The binder covers a largely hydrophobic surface of replication factor A protein 3 from Lipomycetaceae, formed by a helix near the C-terminus, the strand and loop that precede it, and a short stretch beyond. The structures and outcomes reported here come from a computer model, so they are plausible predictions that no experiment has checked.

Target sequence: MPADSTPRVNATHLHIYPNQTVRLVGKVMEINGDVAVLDAKGTVRVFVPSDNTMAIGHAFEVTGKVQPDLTIRMLDGTDFGTGLNMDNANTLADLVQRFPDIFFSK

The starting design is a 74-residue minibinder: SKAKEAKLKMMLRILKNGILYLFDSFRVVAKAEQGGVDPAKVQAAKASPSKKVAQLQVLADQIDELRAEIAAEQ

This is the structural model for those sequences.
């Protein structure tokens, strides 16, 4: 089984991981220049590269570094389309965070 | 008891594998929608993940209860 050491989070967990790389699934709500605003059980501002493929209404998995102001600097993104159930994605992230000992081994 | 600890280990493995499977499946659902798959099949694929998420929430609660039982035996 491949180890998954990059924490899966929604917005409510970002404060736990300052300056760390996380994976966050969020729905793109706005795109303003190099900042995308995502919803993942809370608003998350994501700084994206100029060649990003984000589209409003799509769910994206963002892998990126959590900044001190709780924004994310995007390193990689995956488009999950318009049909993803965000309640499921947010609940799964909550479950991961309930059981850190089985997901985040030292 | 050793039986309870073995059951806990199995339940934790099932929880972890179920959660990771569902995260990996998000890409599969997106590809099905983009590939022009039958709308009925897309709807069924969306409904199945919701049922599994609910089952995992129940399993998580059962794990917490079992951990409390084991702790009480010590």
């Amino acid at each position: 089984m491949p180890a998954d050491s990059t924490p899966r989070v929604n917005a409510t967990h970002l404060h736990i991981y300052p300056n760390q790389t996380v994976r966050l699934v969020g729905k793109v709500m706005e795109i303003n220049g190099d900042v995308a605003v995502l919803d993942a059980k809370g608003t998350v501002r994501v700084f994206v590269p100029s060649d990003n493929t984000m589209a409003i209404g799509h769910a994206f998995e963002v892998t990126g570094k959590v900044q001190p102001d709780l924004t994310i600097r995007m390193l990689d993104g995956t488009d999950f389309g318009t049909g993803l159930n965000m309640d499921n994605a947010n609940t799964l992230a909550d479950l991961v965070q309930r059981f850190p000992d089985i997901f985040f081994s030292k | 008891s050793k039986a309870k600890e073995a059951k806990l280990k199995m339940m934790l493995r099932i929880l972890k594998n179920g959660i990771l499977y569902l995260f990996d499946s998000f890409r599969v659902v997106a590809k099905a929608e983009q590939g022009g798959v039958d709308p009925a099949k897309v709807q069924a694929a969306k409904a199945s993940p919701s049922k599994k998420v609910a089952q995992l929430q129940v399993l998580a609660d059962q794990i917490d209860e079992l951990r409390a039982e084991i702790a009480a035996e010590q």

The binder's first helix lays L12, L15, K16, I19, L20, L22, F23 and F26 along a strip of the target that runs from F99, I102 and F103, past L95 and L92, to F80 and L84. Its second helix contacts the target's N88 and T91, and farther along forms salt bridges with the target's R98 and D101. Each step introduces one or more mutations into the running best and is compared with it.

The first step, Q57->M in the binder's second helix, leaves predicted affinity unchanged. Methionine rests against the target's T91 and L95 just as glutamine does, so the more hydrophobic side chain finds no new partner. The starting design remains the running best.

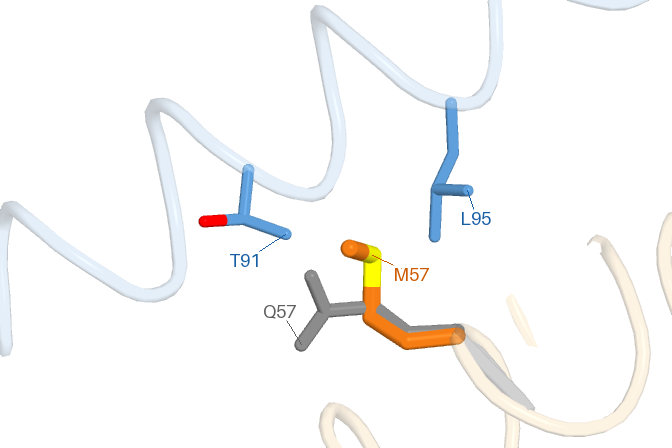
Q57->M beside the target's T91 and L95, with the old side chain in gray, the new one in orange and target residues in blue. Throughout, dashed lines are the polar contacts of just the one model drawn; the description keeps to bonds found in a majority of the models.

D61->E, also in the second helix, has a neutral predicted effect. Both acids form a salt bridge with the target's R98, whose long, flexible side chain can presumably accommodate either length. The binder keeps D61.

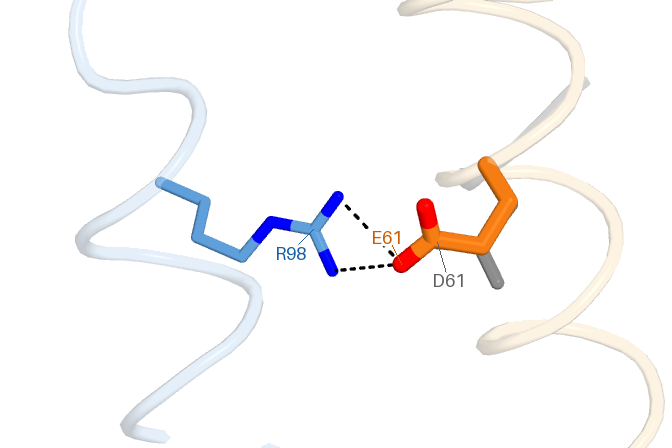
D61->E and the target's R98.

The next step combines A30->G, K31->Q, Q34->M and S50->D, and the design is predicted to bind more tightly. In the first helix, M34 reaches the target's H58 and D79, where the old glutamine has no lasting contact. G30 gives up alanine's packing on the target's F80, and Q31 only grazes the surface. In the second helix, D50 keeps serine's hydrogen bond to the target's N88 and adds one to N85, while the binder's unmutated E33 gains hydrogen bonds to the target's T82. The broader coverage may explain the gain, but no single mutation can be credited. All four are carried forward.

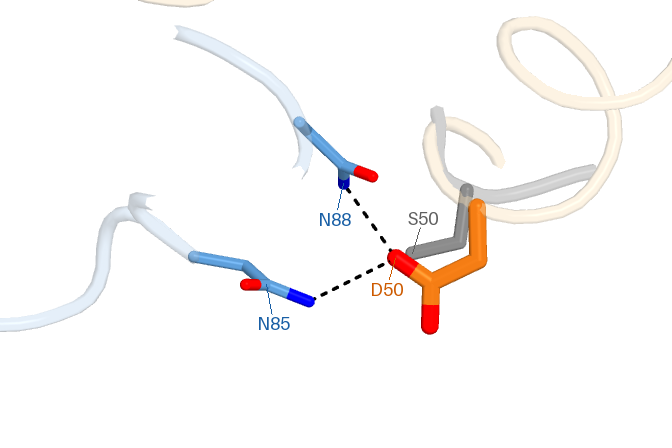
S50->D with the target's N85 and N88.

With I19->V, midway along the first helix, there is no predicted gain or loss. Valine keeps isoleucine's contacts with the target's L95 and F103 and also meets L92. Either branched hydrophobic residue seems to fit, and I19 stays.

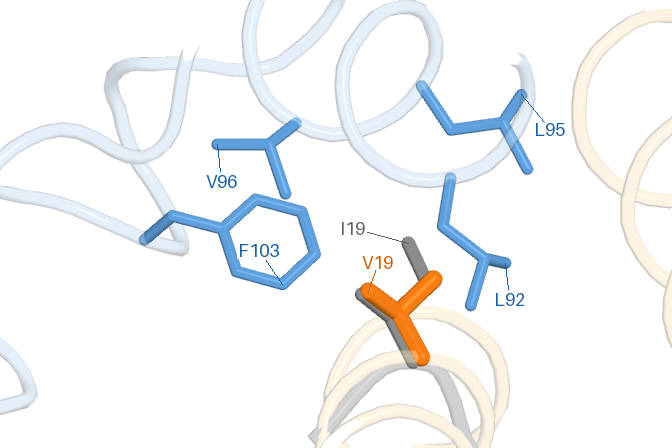
I19->V among the target's L92, L95, V96 and F103.

F23->H produces a large predicted loss. The binder's phenylalanine lies against the target's L92 and R8. Histidine leaves both, instead touching the target's F80 and hydrogen bonding to the target's E61. The new bond apparently cannot make up for placing a smaller, polar ring in a hydrophobic part of the interface, and F23 is retained.

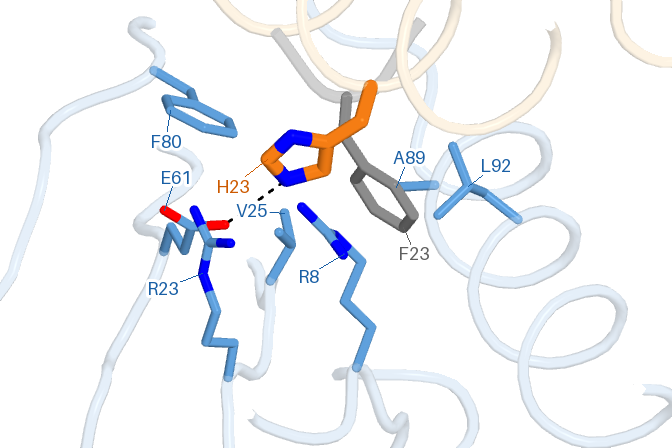
F23->H with nearby target residues, including R8, E61, F80 and L92.

For K16->L in the first helix, the predicted effect is negative. Lysine does two jobs here: its aliphatic stem lies on the target's I102 and F103, and its amino group hydrogen bonds to the backbone of I102. Leucine keeps only the packing on I102, which probably accounts for the loss. The mutation is dropped.

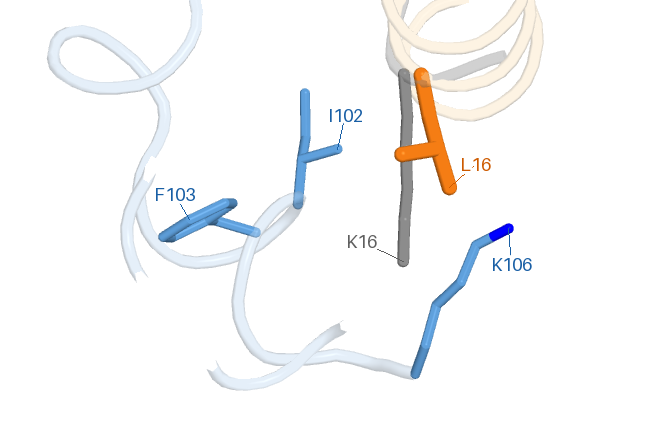
K16->L near the target's I102, F103 and K106.

Predicted affinity increases with P49->N in the second helix. Neither residue does more than brush the target's N88, so direct contact does not explain the result. Elsewhere, the binder's F23 gains packing on the target's V25 and the binder's K46 bonds to the backbone of the target's G83, while the contacts from E33 to the target's T82 and from M34 to the target's H58 disappear. Removing proline may let the helix settle differently. This design becomes the running best.

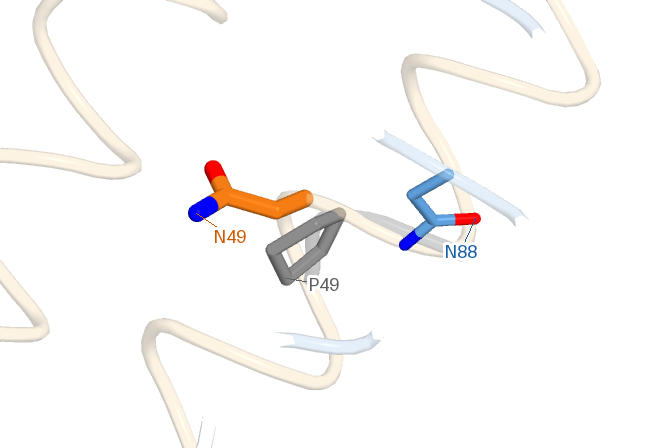
P49->N beside the target's N88.

The combination of L15->W, L22->F, Q57->D and A60->P is predicted to bind much more weakly. W15 spreads from the target's F99 onto L95, I102 and F103, and F22 keeps its contact with the target's L92. However, the short D57 loses its packing on the target's T91, the backbone hydrogen bond from position 60 to the target's R98 disappears, and the binder's L12 leaves the target's F99. A proline within the helix and crowding by tryptophan are both possible causes. None of the four is kept.

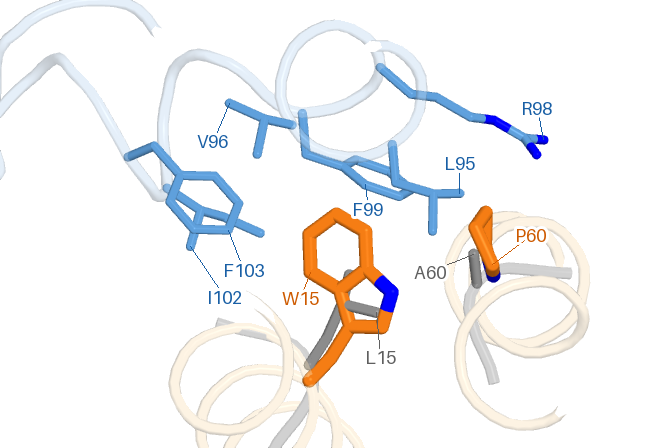
L15->W and A60->P with the target's L95, V96, R98, F99, I102 and F103.

L20->F, L22->F, F26->T and R27->L, all in the first helix, together lower predicted affinity sharply. F26 spans the target's F80, L84, N88, A89 and L92, whereas the small threonine reaches only L84. F22 largely loses touch with the target's L92, L27 keeps the target's F80 but not T78, and F20 still lies on the target's F103. The space vacated at position 26 is a likely contributor, though it is not tested alone. The running best stands.

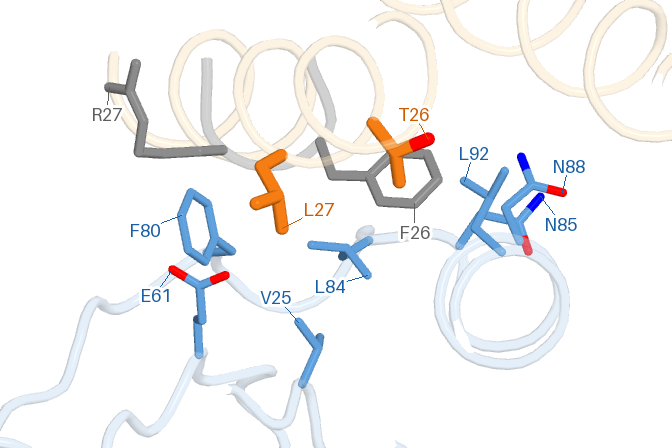
F26->T and R27->L with surrounding target residues, including F80, L84, N88 and L92.

A large predicted loss follows F23->K, N49->L, L56->F and D61->S. K23 still lies on the target's L92 and R8, but it loses V25 and brings a positive charge close to that of R8. S61 cannot form the salt bridge with the target's R98, and positions 49 and 56 remain marginal contacts. Charge repulsion and the missing bridge could both contribute, and the set is discarded.

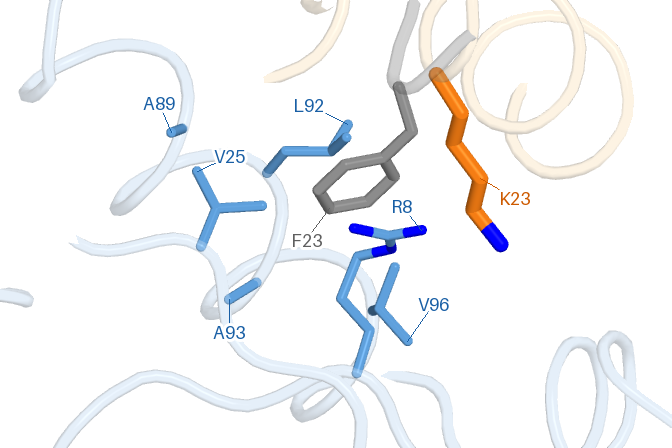
F23->K with the target's R8, V25, A89, L92, A93 and V96.

F26->L, R27->K, G30->S and D50->S jointly leave the predicted binding strength about the same. L26 loses the target's F80 but holds L84, N88, A89 and L92, preserving much of the hydrophobic contact. K27 and S30 both lie against the target's F80, and S30 bonds to its backbone, which may compensate. S50 retains the hydrogen bond to the target's N88. The running best does not change.

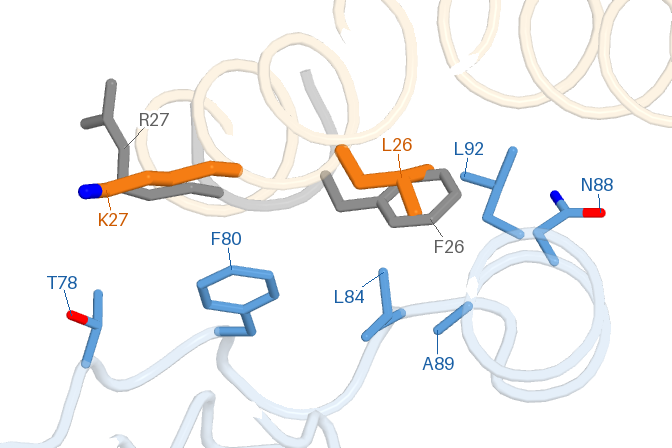
F26->L and R27->K with the target's T78, F80, L84, N88, A89 and L92.

The predicted effect of L20->Q is negligible. Leucine touches the target's F103, while glutamine makes no persistent contact. This first-helix position appears to be peripheral, perhaps because the binder's K16 and I19 already cover F103. L20 is left in place.

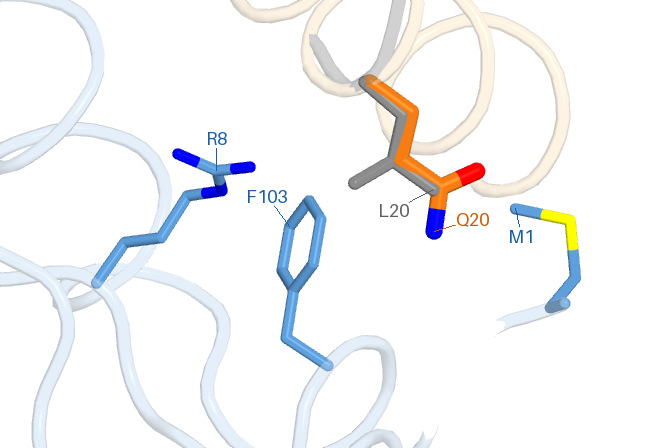
L20->Q near the target's M1, R8 and F103.

R67->I, toward the end of the second helix, also leaves predicted affinity level. The salt bridge with the target's D101 is lost, and isoleucine puts no contact in its place. Ion pairs at the rim of an interface often contribute little because water competes for both charges, which may be the case here. The binder keeps R67.

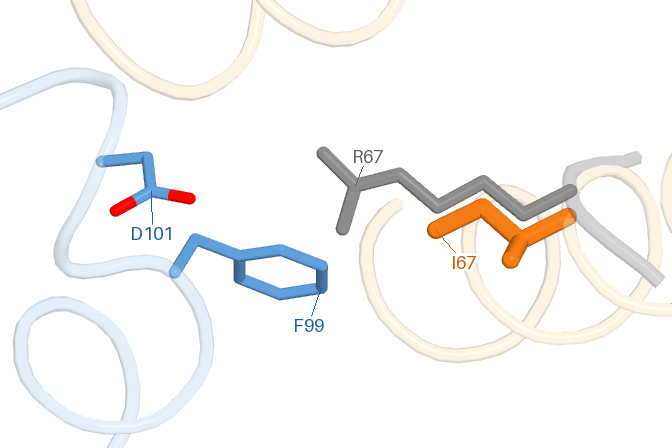
R67->I with the target's F99 and D101.

With N17->D, R27->K, V28->T and D50->S, the design is predicted to bind about as tightly as the running best. Positions 17 and 28 stay clear of the target, K27 reproduces arginine's packing on the target's T78 and F80, and S50 bonds to the target's N88 as aspartate does. This again suggests that position 50 needs no negative charge. The mutations are not adopted.

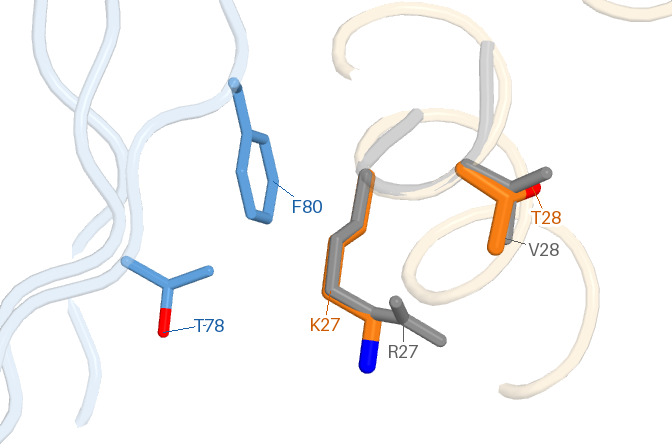
R27->K and V28->T with the target's T78 and F80.

Predicted affinity decreases steeply with L12->V, I19->M, G30->K and L56->G. The shorter V12 keeps the target's I102 but loses F99. M19 adds the target's L92 to its contacts, and K30 gains packing on the target's D79, F80 and G81, plus a bond to the D79 backbone. Meanwhile, the binder's L20, F23 and M34 each lose a contact. G56 hardly touches the target, like the leucine it replaces, but glycine may destabilize the second helix. The causes cannot be separated, and all four mutations are dropped.

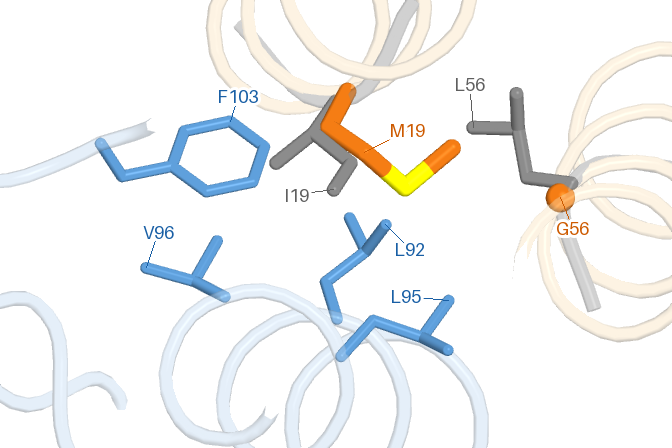
I19->M and L56->G with the target's L92, L95, V96 and F103.

F23->H, Q31->E, A60->L and R67->M together have a negative predicted effect. H23 keeps the target's L92 and hydrogen bonds to the target's R23 and E61, but leaves R8 and V25. E31 loses glutamine's bond to the backbone of the target's D79, and the binder's salt bridges from positions 61 and 67 disappear. L60 trades a backbone bond to the target's R98 for packing on L95 and R98, and M67 reaches the target's F99. This added packing may be why the loss is milder than for F23->H alone in an earlier design. The running best is retained.

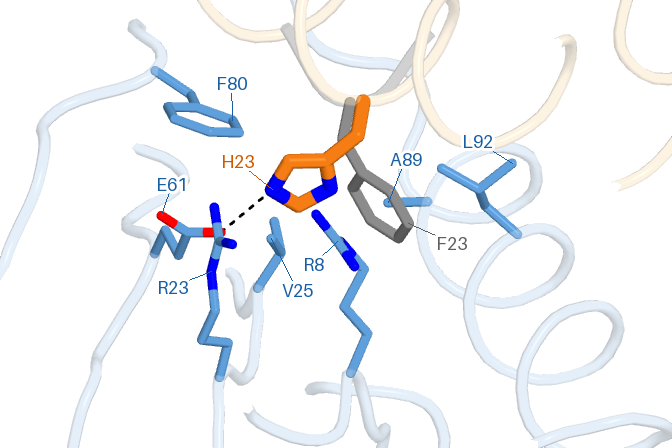
F23->H with nearby target residues, including R8, R23, V25, E61 and L92.

L12->A, F26->H, R27->E and E33->N give a design that is predicted to bind more weakly. A12 no longer reaches the target's F99. H26 hydrogen bonds to the target's N88 and stays on L84, but gives up F80, A89 and L92. E27 loses the target's T78, N33 remains marginal, and the binder's K16 loses its bond to the target's I102. Thinner hydrophobic packing at both ends of the strip is a plausible explanation, and the set is not kept.

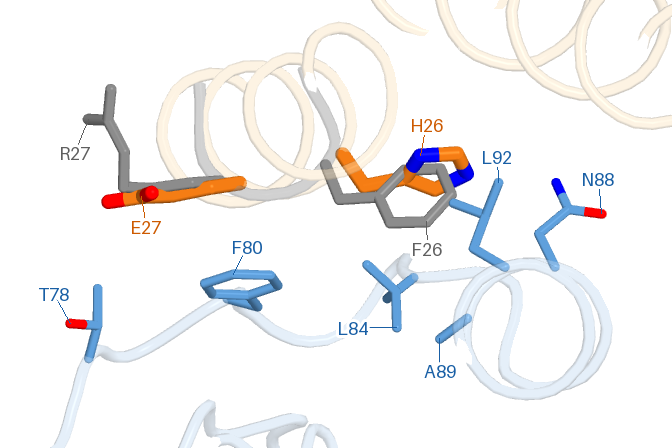
F26->H and R27->E with the target's T78, F80, L84, N88, A89 and L92.

The best design overall therefore carries A30->G, K31->Q, Q34->M, P49->N and S50->D. It is predicted to bind much more tightly than the starting design, with a confidently modelled interface.

Final sequence: SKAKEAKLKMMLRILKNGILYLFDSFRVVGQAEMGGVDPAKVQAAKASNDKKVAQLQVLADQIDELRAEIAAEQ

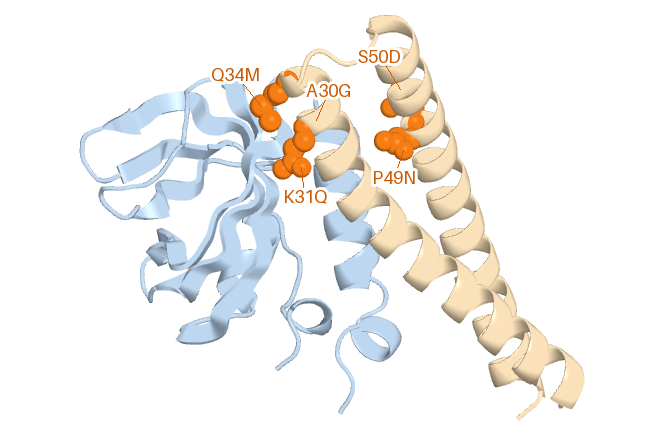
The final complex, with the target in pale blue, the binder in pale orange and the side chains that differ from the start as orange spheres.

The predictions favor a binder that covers the target's hydrophobic strip with nonpolar side chains from the first helix. The clearest preference is for phenylalanine at binder position 23, against the target's R8, V25 and L92. Position 26 appears to need a bulky hydrophobe, phenylalanine or possibly leucine, over the target's L84, A89 and L92. Position 19 accepts isoleucine or valine, and position 16 favors lysine, which can both pack on the target's I102 and F103 and bond to the backbone. Leucine at position 12 reaches the target's F99, and both designs that shorten it show predicted losses, although each carries other mutations.

Around this core, the predictions favor asparagine over proline at binder position 49, serine or aspartate at 50 for the target's N88, and either acid at 61 for the target's R98. G30, Q31 and M34, near the target's D79, are supported only as part of a group. Positions 20 and 67 tolerate the replacements tried singly, as does 57. The main things to avoid are polar or charged residues at 23 and small or polar ones at 26, even when they add a hydrogen bond, and the loss of lysine at 16. With less certainty, the predictions also argue against proline at 60 and glycine at 56, within the second helix.